# Substitutions in a nanobody designed against bacterial archease

The target is the bacterial protein archease.

Target sequence: MKKYEIFDHTADMGVRVFGRTVEEVFVNAAYALFDQWTDLRKVRKQISQEISIRGSDREDLLIRWLGELLFLGESRGFLFKEFTIRRLDSTSLRAIARGEIFDPSRHSFKTEIKAVTYHQVEVKEVDGKWEGRVIFDI

Starting nanobody, numbered sequentially along the chain: QVQLVESGGGLVQAGGSLRLSCAASGFTGRIYAMYWYRQAPGKEREWVAAIWIRSGYTEYADSVKGRFTISRDNAKNTVYLQMNSLKPEDTAVYYCYVASVRDYWGQGTQVTVSA

A model of the two together, with the target as the first chain:
């Protein structure tokens, strides 16, 4: 099963995310964010970061999850490649993100991602599987 | 046009101090981080210090930790490297690097530390 696909959304980047579970949608959404932002083939799993998020509903959690990951990348240079959800309910998430710190000799940024937006955000069950939708401001 | 202008290099005796500057202008995209690198004759370019622009978070190579301080004036898109307790092995050309969706390198400024 593919993890995500890109769709055109005017001047922004639309991302449709697939998973067998809602947790997998959160994992694959995070993967999509970094797969678009950098070349993940050059990212090693050297460090881990614990992430704890609270939100009002599942869609809000998804946006806050991706926003925190982008913030960590932009503020401290984390390039995350692998994600493990420890706990996810309707209002909270605990996870571990694994990757490494940006190194100019091995890494580059591919696409500027300015923000993870709430526009048209959706997390839904489809035919016994899960889908997510998120729009990145680029 | 994107420009990186380094300044502040020179000749100094061991134990002395210098302050390097790197002014960035002409950028249209986000600057994620600014770095100092150095290259001594016959050696590969090596990382010295970094500052992440959004947070002010800094990192240093072990060889300079405690002696060098990187800082930024956000209003001017300028990064500084305060170099204290200089040693002859700090002699190198110091380069400014900007991490953005494209790599940008400065021309370099020479630092020479005499015994």
């Amino acid at each position: 099963m593919k993890k995500y696909e890109i769709f055109d959304h005017t001047a922004d980047m639309g991302v449709r995310v697939f998973g067998r579970t809602v947790e997998e949608v959160f994992v694959n959404a995070a993967y999509a964010l970094f797969d678009q932002w950098t070349d993940l083939r050059k990212v090693r799993k050297q460090i881990s970061q614990e992430i704890s998020i609270r939100g009002s509903d599942r869609e809000d959690l998804l946006i806050r999850w991706l926003g925190e990951l982008l913030f960590l990348g932009e503020s401290r240079g984390f390039l995350f490649k692998e994600f493990t959800i420890r706990r996810l309910d309707s209002t909270s998430l605990r996870a571990i993100a694994r990757g490494e710190i940006f190194d100019p000799s091995r890494h580059s940024f591919k696409t500027e991602i300015k923000a993870v937006t709430y526009h048209q955000v959706e997390v839904k069950e489809v035919d016994g599987k899960w889908e997510g939708r998120v729009i990145f401001d680029i | 046009q994107v420009q990186l202008v380094e300044s502040g290099g020179g000749l100094v005796q061991a134990g002395g101090s210098l302050r390097l500057s790197c002014a960035a202008s002409g950028f249209t995209g986000r600057i994620y981080a600014m770095y100092w690198y150095r290259q001594a004759p016959g050696k590969e370019r090596e990382w010295v210090a970094a500052i992440w622009i959004r947070s002010g978070y800094t990192e240093y190579a072990d060889s300079v930790k405690g002696r060098f301080t990187i800082s930024r004036d956000n209003a001017k898109n300028t990064v500084y490297l305060q170099m204290n307790s200089l040693k002859p092995e700090d002699t190198a050309v110091y380069y400014c690097y900007v991490a953005s969706v494209r790599d940008y390198w400065g021309q370099g400024t020479q630092v020479t530390v005499s015994a």

Every structure and binding effect described here is a computed prediction, not a measurement.

## Design 1: S55L

Q: The binder's Ser55, in CDR2, lies against target Ser75 and hydrogen-bonds to its backbone. Is S55L predicted to help or hurt?

A: Neither, so the starting sequence remains the working design. Leucine loses the hydrogen bond but touches target Phe71 as well as Ser75. The added nonpolar contact may offset the loss.

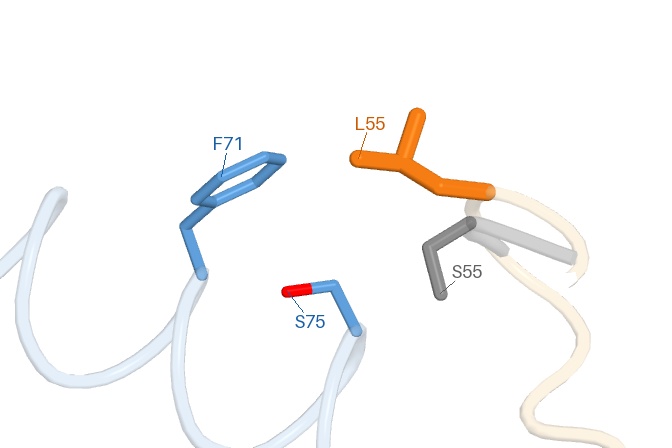
S55L beside target Phe71 and Ser75, with the old side chain gray, the new one orange and the target's residues blue. The close-ups each come from a single predicted structure, whose polar contacts are dashed; the discussion ignores those that don't recur across predictions.

## Design 2: R54Y

Q: The binder's Arg54, in CDR2, rests against target Phe71 and forms a salt bridge with Glu74. Does R54Y make the modelled binder less sticky?

A: Yes, less sticky, and the substitution is dropped. Tyrosine touches target Phe71 and Ser75 but cannot form the salt bridge. Its ring seems a poor exchange for a positive charge near an acidic residue.

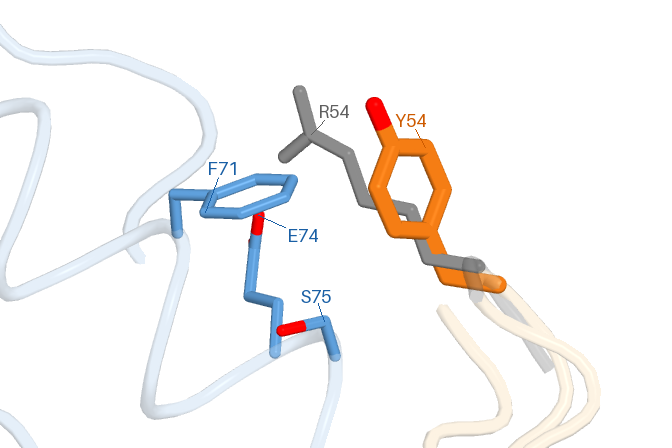
R54Y with target Phe71, Glu74 and Ser75.

## Design 3: Y32F

Q: The binder's Tyr32, in CDR1, nestles against target Trp37, Glu74 and Phe109 and hydrogen-bonds to Trp37. Does Y32F strengthen or weaken the predicted complex?

A: It weakens it greatly, so Tyr32 stays. The variant cannot be placed reliably on the target. Phenylalanine lacks only the hydroxyl, which suggests that the hydrogen bond to Trp37 is an important anchor.

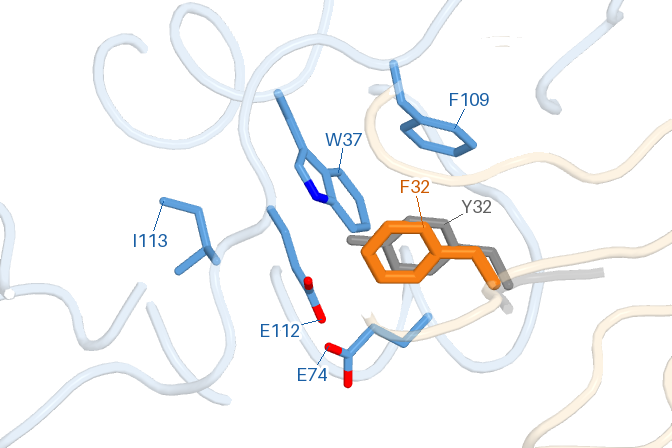
Y32F among target Trp37, Glu74, Phe109, Glu112 and Ile113.

## Design 4: G29H

Q: The binder's Gly29, in CDR1, just grazes target Glu112. Is G29H expected to reduce the binder's hold?

A: No, the hold is about the same, and the working design is unchanged. Histidine hydrogen-bonds to target Glu112, and the binder's Ala99 gains contact with target Phe109. A new hydrogen bond may add little when both partners must give up water to form it.

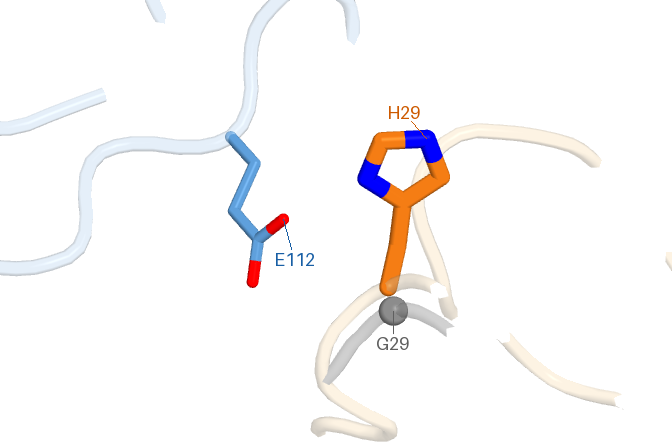
G29H beside target Glu112.

## Design 5: S100L

Q: The binder's Ser100, in CDR3, only brushes target Phe109. Which word fits the predicted binding of S100L, stronger or weaker?

A: Weaker, by a wide margin, so serine stays. No dependable binding arrangement emerges. Serine's faint contact does not explain this, though a bulky nonpolar side chain might disturb the shape of CDR3.

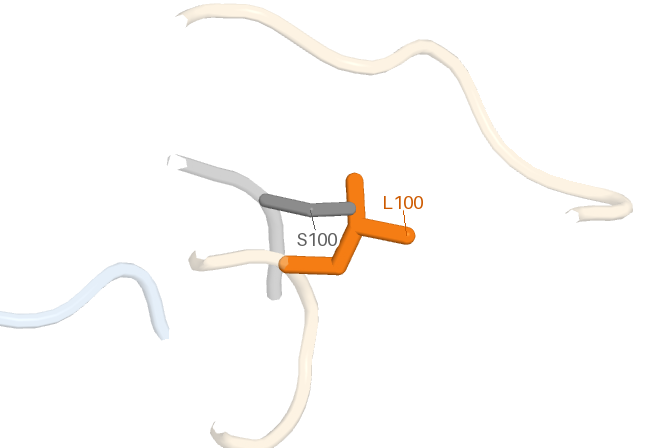
S100L, with no target residue near enough to draw.

## Design 6: Y97R

Q: The binder's Tyr97, in CDR3, lies against Pro104 in a target loop. Suppose the budget covers only variants predicted to improve binding. Does Y97R qualify?

A: It doesn't; predicted binding falls sharply, and the position of the binder becomes uncertain. Aromatic rings stack well against proline, and a flexible, charged arginine probably cannot supply the same flat surface.

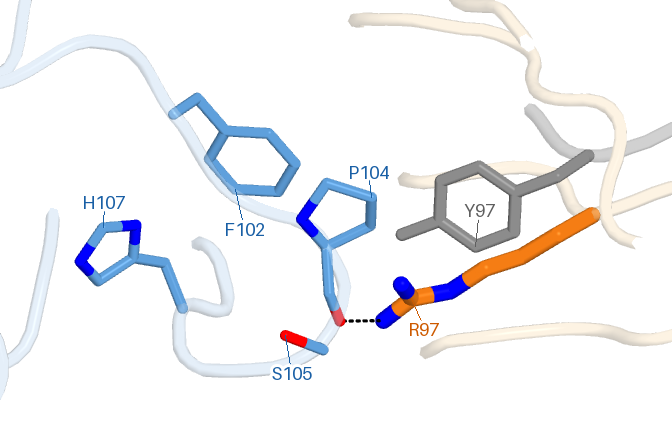
Y97R near target Phe102, Pro104, Ser105 and His107.

## Design 7: R30Q

Q: The binder's Arg30, in CDR1, touches target Glu74 and Glu112, with a salt bridge to the first and a backbone hydrogen bond to the second. Does R30Q help or hurt in the model?

A: Neither, and the working design keeps arginine. Glutamine loses target Glu74 but preserves the contact and backbone hydrogen bond with Glu112. This salt bridge appears dispensable, perhaps because the binder's Arg54 pairs with the same glutamate in the starting design.

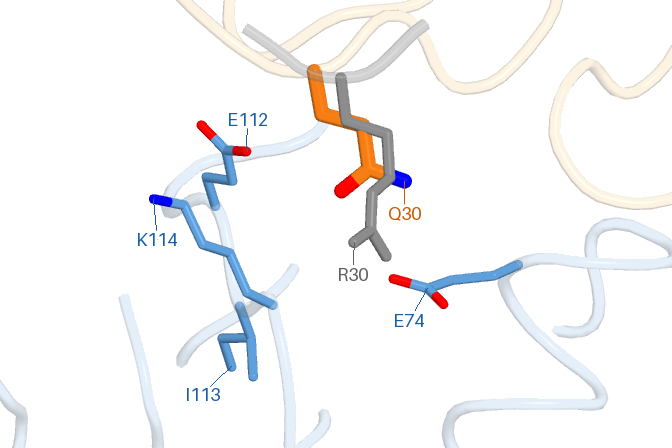
R30Q with target Glu74, Glu112, Ile113 and Lys114.

## Design 8: Y32R

Q: The binder's Tyr32 hydrogen-bonds to target Trp37 and also meets Glu74 and Phe109. With Y32R, is the binder predicted to become less sticky?

A: Yes, far less, and the substitution is discarded. The model finds no convincing complex. Arginine could in principle pair with target Glu74, but it probably cannot reproduce tyrosine's fit against two aromatic residues or the placement of its hydroxyl.

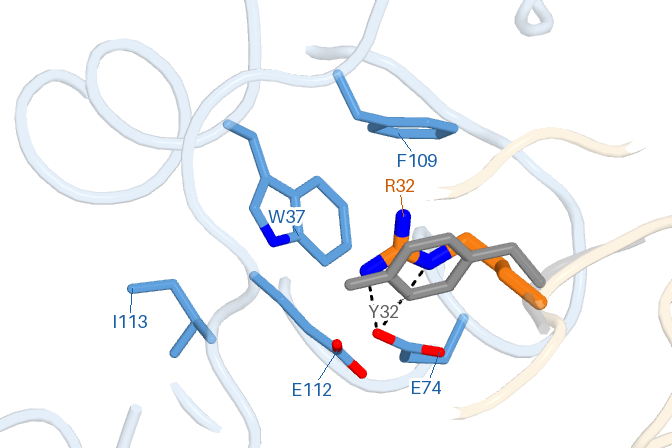
Y32R among target Trp37, Glu74, Phe109, Glu112 and Ile113.

## Design 9: W52I

Q: The binder's Trp52, in CDR2, covers target Ser75, Arg76, Gly77 and Phe102, where a helix ends and meets loops. Does W52I strengthen or weaken the computed complex?

A: It weakens it severely, so tryptophan stays. The variant has no well-defined place on the target. Isoleucine is also hydrophobic, but it is likely too small to span the patch that the broad indole ring covers.

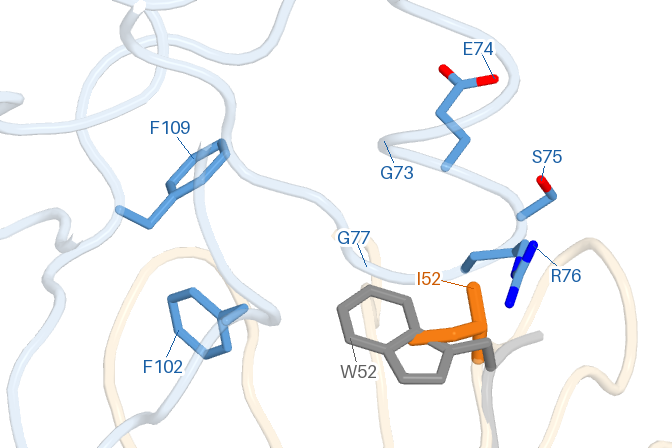
W52I facing target Gly73 through Gly77, Phe102 and Phe109.

## Design 10: Y32N

Q: The binder's Tyr32 sets its ring against target Trp37, Glu74 and Phe109 while hydrogen-bonding to Trp37. Does Y32N reduce the predicted hold?

A: Yes, the hold is much reduced, and Tyr32 is retained. No trustworthy arrangement is found. Asparagine can form hydrogen bonds, but it is probably too short to reach tyrosine's partner and has no ring to fill the space.

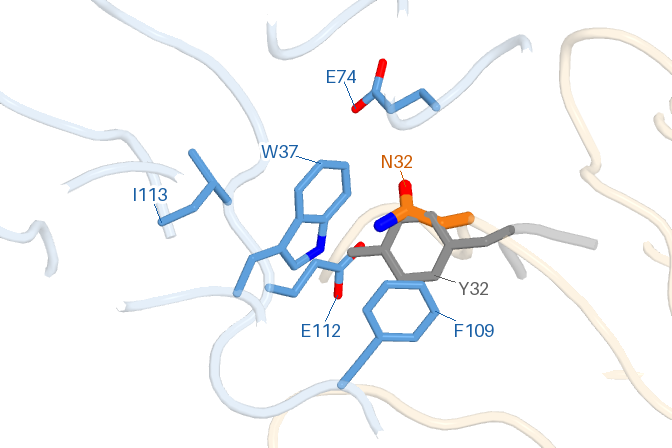
Y32N among target Trp37, Glu74, Phe109, Glu112 and Ile113.

## Design 11: Y97D

Q: The ring of the binder's Tyr97 rests on target Pro104. Is the modelled binding of Y97D stronger or weaker?

A: Much weaker, so the working design stands. The model cannot settle on how this variant sits. Short, charged aspartate offers proline little nonpolar surface. Both charge signs have now fared badly here, which points toward loss of the ring as the cause.

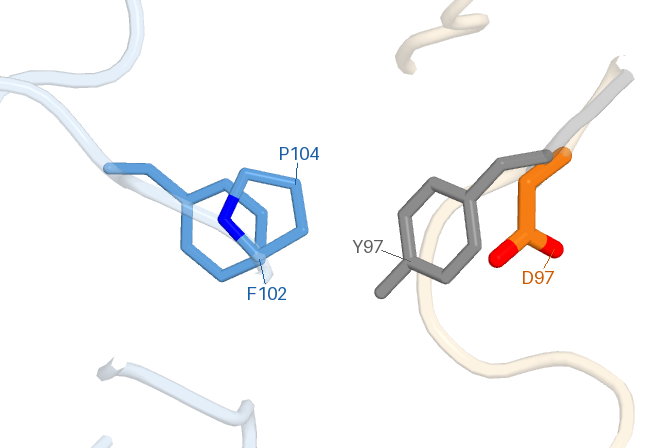
Y97D laid onto the earlier design's pose, near target Phe102 and Pro104.

## Design 12: Y97E

Q: Y97E puts glutamate where the binder's Tyr97 meets target Pro104. If only predicted improvements earn a place in the budget, does it qualify?

A: It doesn't; predicted binding drops steeply, again without a reliable complex. Glutamate reaches farther than aspartate, yet the extra length brings no rescue. All three charged replacements fit the idea that this proline favors an uncharged ring.

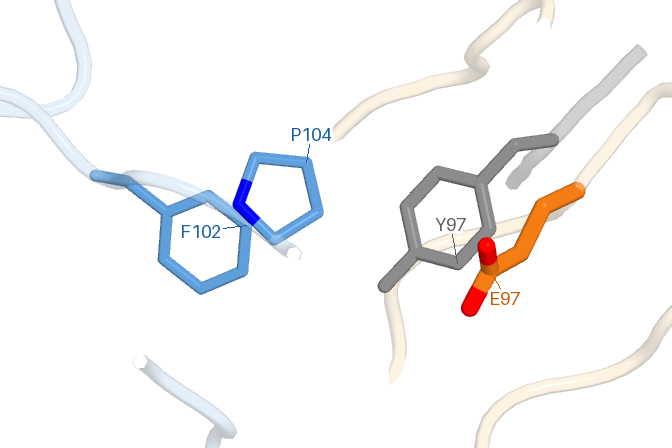
Y97E near target Phe102 and Pro104.

## Design 13: D103S

Q: The binder's Asp103, in CDR3, makes no lasting contact with the target. Is D103S predicted to help or hurt?

A: It helps, and D103S joins the working design. Serine makes no lasting contact either, so the contacts do not explain the gain. Removing the charge may change how CDR3 arranges itself.

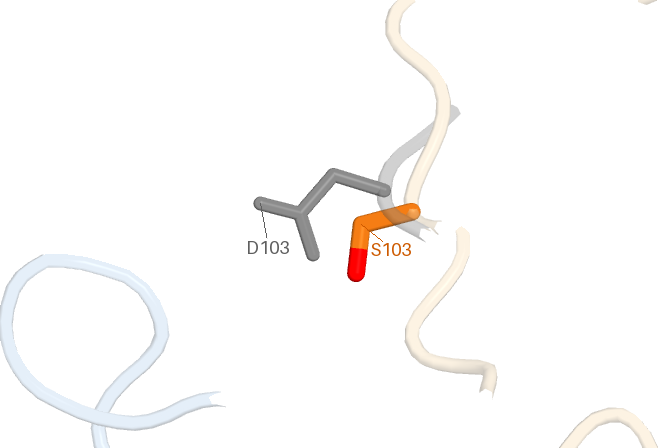
D103S, with no target residue near enough to draw.

## Design 14: S55T

Q: In the working design, which now carries D103S, the binder's Ser55 touches target Ser75 and hydrogen-bonds to its backbone. Does S55T make the binder less sticky in the prediction?

A: Yes, much less sticky, so serine stays. Threonine touches target Phe71 and Ser75 and loses the hydrogen bond. Leucine did the same at no clear cost, so these contacts cannot explain the drop. Threonine branches right next to the backbone and may strain the CDR2 turn, although leucine was tested before D103S was added.

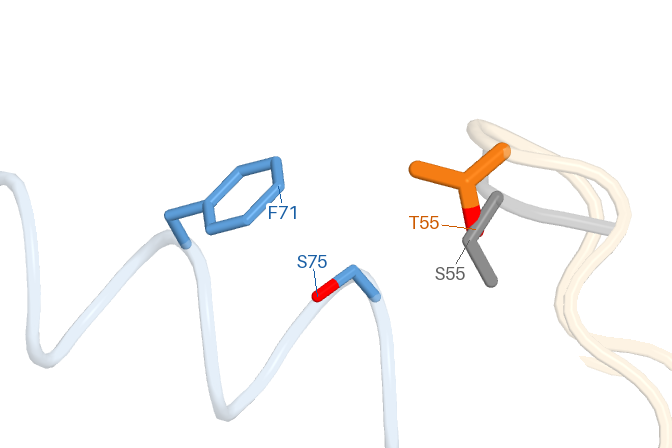
S55T beside target Phe71 and Ser75.

## Design 15: Y35H

Q: The binder's Tyr35, in CDR1, presses against Phe102 and Pro104 in a target loop. Is Y35H expected to strengthen or weaken the complex?

A: It weakens it greatly and is set aside. The variant's placement on the target is unresolved. Histidine's ring is smaller and more polar than tyrosine's, and likely covers these two nonpolar residues poorly.

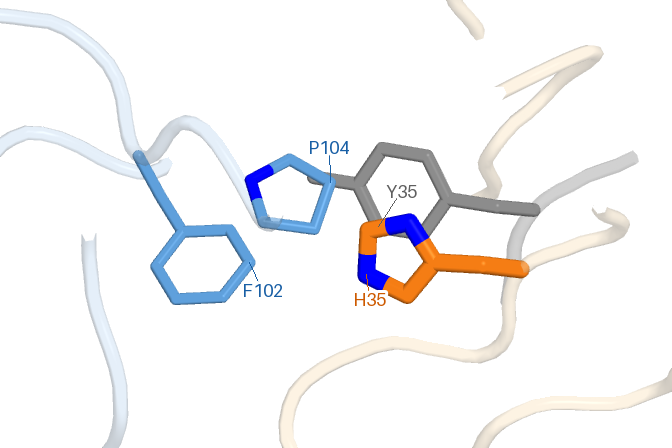
Y35H with target Phe102 and Pro104.

## Design 16: Y32L

Q: Y32L puts leucine where the binder's Tyr32 contacts target Trp37, Glu74 and Phe109 and hydrogen-bonds to Trp37. Does it loosen the computed hold?

A: Yes, drastically, and Tyr32 remains. No credible bound structure results. Leucine offers nonpolar bulk with neither ring nor hydroxyl. Taken with phenylalanine, arginine and asparagine, it suggests that this site needs a hydrogen-bonding group held just where tyrosine's ring puts it.

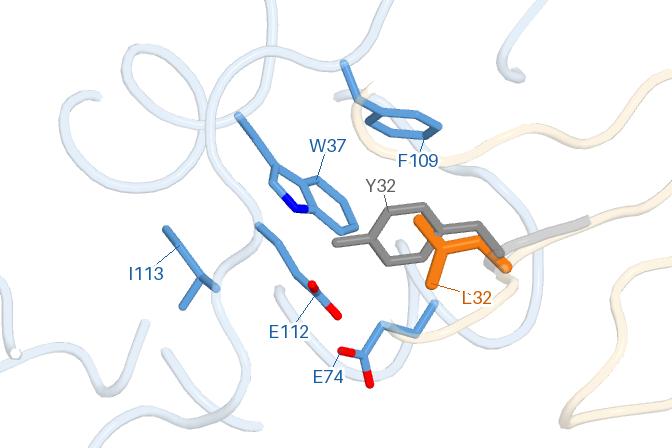
Y32L among target Trp37, Glu74, Phe109, Glu112 and Ile113.

## Design 17: R102E

Q: The binder's Arg102, in CDR3, has no persistent contact with the target. Is the predicted binding of R102E stronger or weaker?

A: Stronger, and R102E joins D103S in the working design. Glutamate also forms no persistent contact, so no direct interaction accounts for the gain. D103S removed a negative charge and this substitution adds one, which makes a local effect on CDR3 more plausible than a simple preference for net charge.

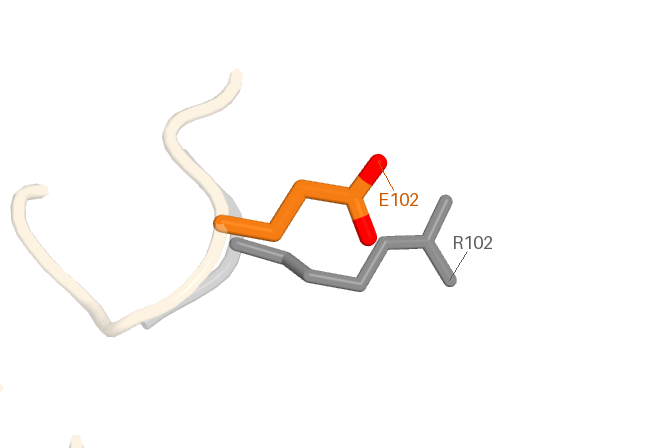
R102E, with no target residue near enough to draw.

## Design 18: V101W

Q: In the working design, the binder's Val101, in CDR3, lies along the target loop formed by Phe109, Lys110, Thr111 and Glu112. Does V101W qualify for a budget reserved for predicted improvements?

A: It doesn't; predicted binding goes far down, and valine stays. The model can no longer position the binder with confidence. Valine already fits closely along this loop, and there is probably no room for tryptophan.

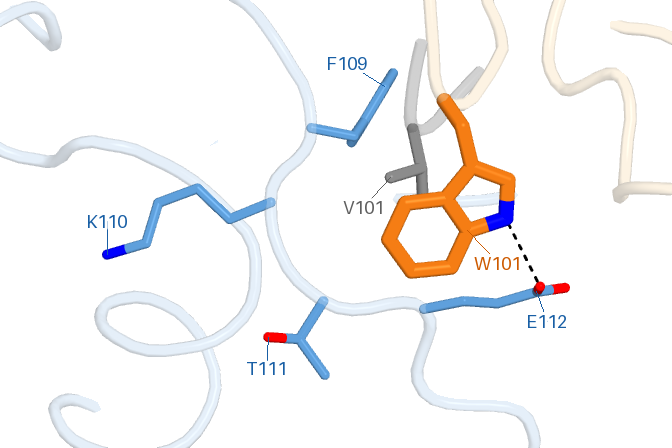
V101W against target Phe109, Lys110, Thr111 and Glu112.

## The final design

The best design overall carries R102E and D103S. Its predicted binding is far better than that of the starting nanobody, though the modelled interface is only moderately certain.

Final sequence: QVQLVESGGGLVQAGGSLRLSCAASGFTGRIYAMYWYRQAPGKEREWVAAIWIRSGYTEYADSVKGRFTISRDNAKNTVYLQMNSLKPEDTAVYYCYVASVESYWGQGTQVTVSA

Neither new residue steadily touches the target. However, the binder's Val101, which began by touching only target Glu112, now lies along Phe109 through Glu112, consistent with a better-seated CDR3. The binder's Arg54 no longer appears among the contacts.

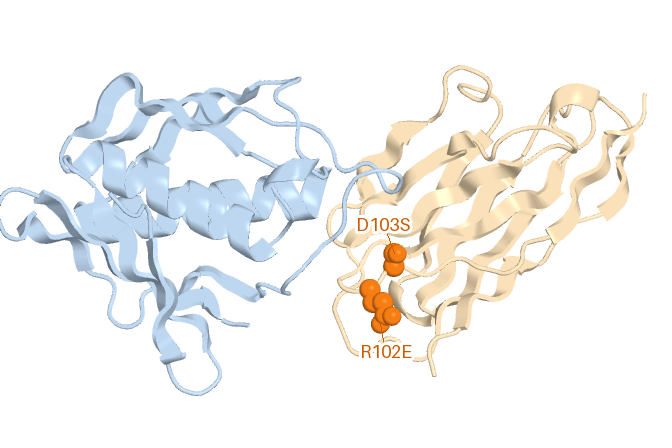
The final complex, with the target pale blue, the binder pale orange and the side chains that differ from the start shown as orange spheres.

## What this target wants from a binder

The predictions favor an aromatic core. Binder position 32 calls for tyrosine, with its hydrogen bond to target Trp37. Position 52 suits a broad tryptophan ring over target Ser75 through Gly77 and Phe102. Tyrosines at binder positions 35 and 97 cover the target's Phe102 and Pro104 patch. The binder's Tyr37, Tyr57 and Ala99 add contacts with target Pro104, Arg76 and Phe102 respectively, but were not varied.

Around this core, the predictions favor compact side chains in the binder: serine at 100, valine at 101 and serine at 55, where leucine is also tolerated. Arginine is preferred to tyrosine at 54, at least in the starting design. Positions 29 and 30 are more forgiving, accepting histidine and glutamine respectively. The predicted gains come from glutamate at 102 and serine at 103, both outside the direct contacts.

The models argue against shrinking the binder's core rings or replacing them with charged groups, removing the hydroxyl at 32, placing threonine at 55, and adding bulk at 100 or 101.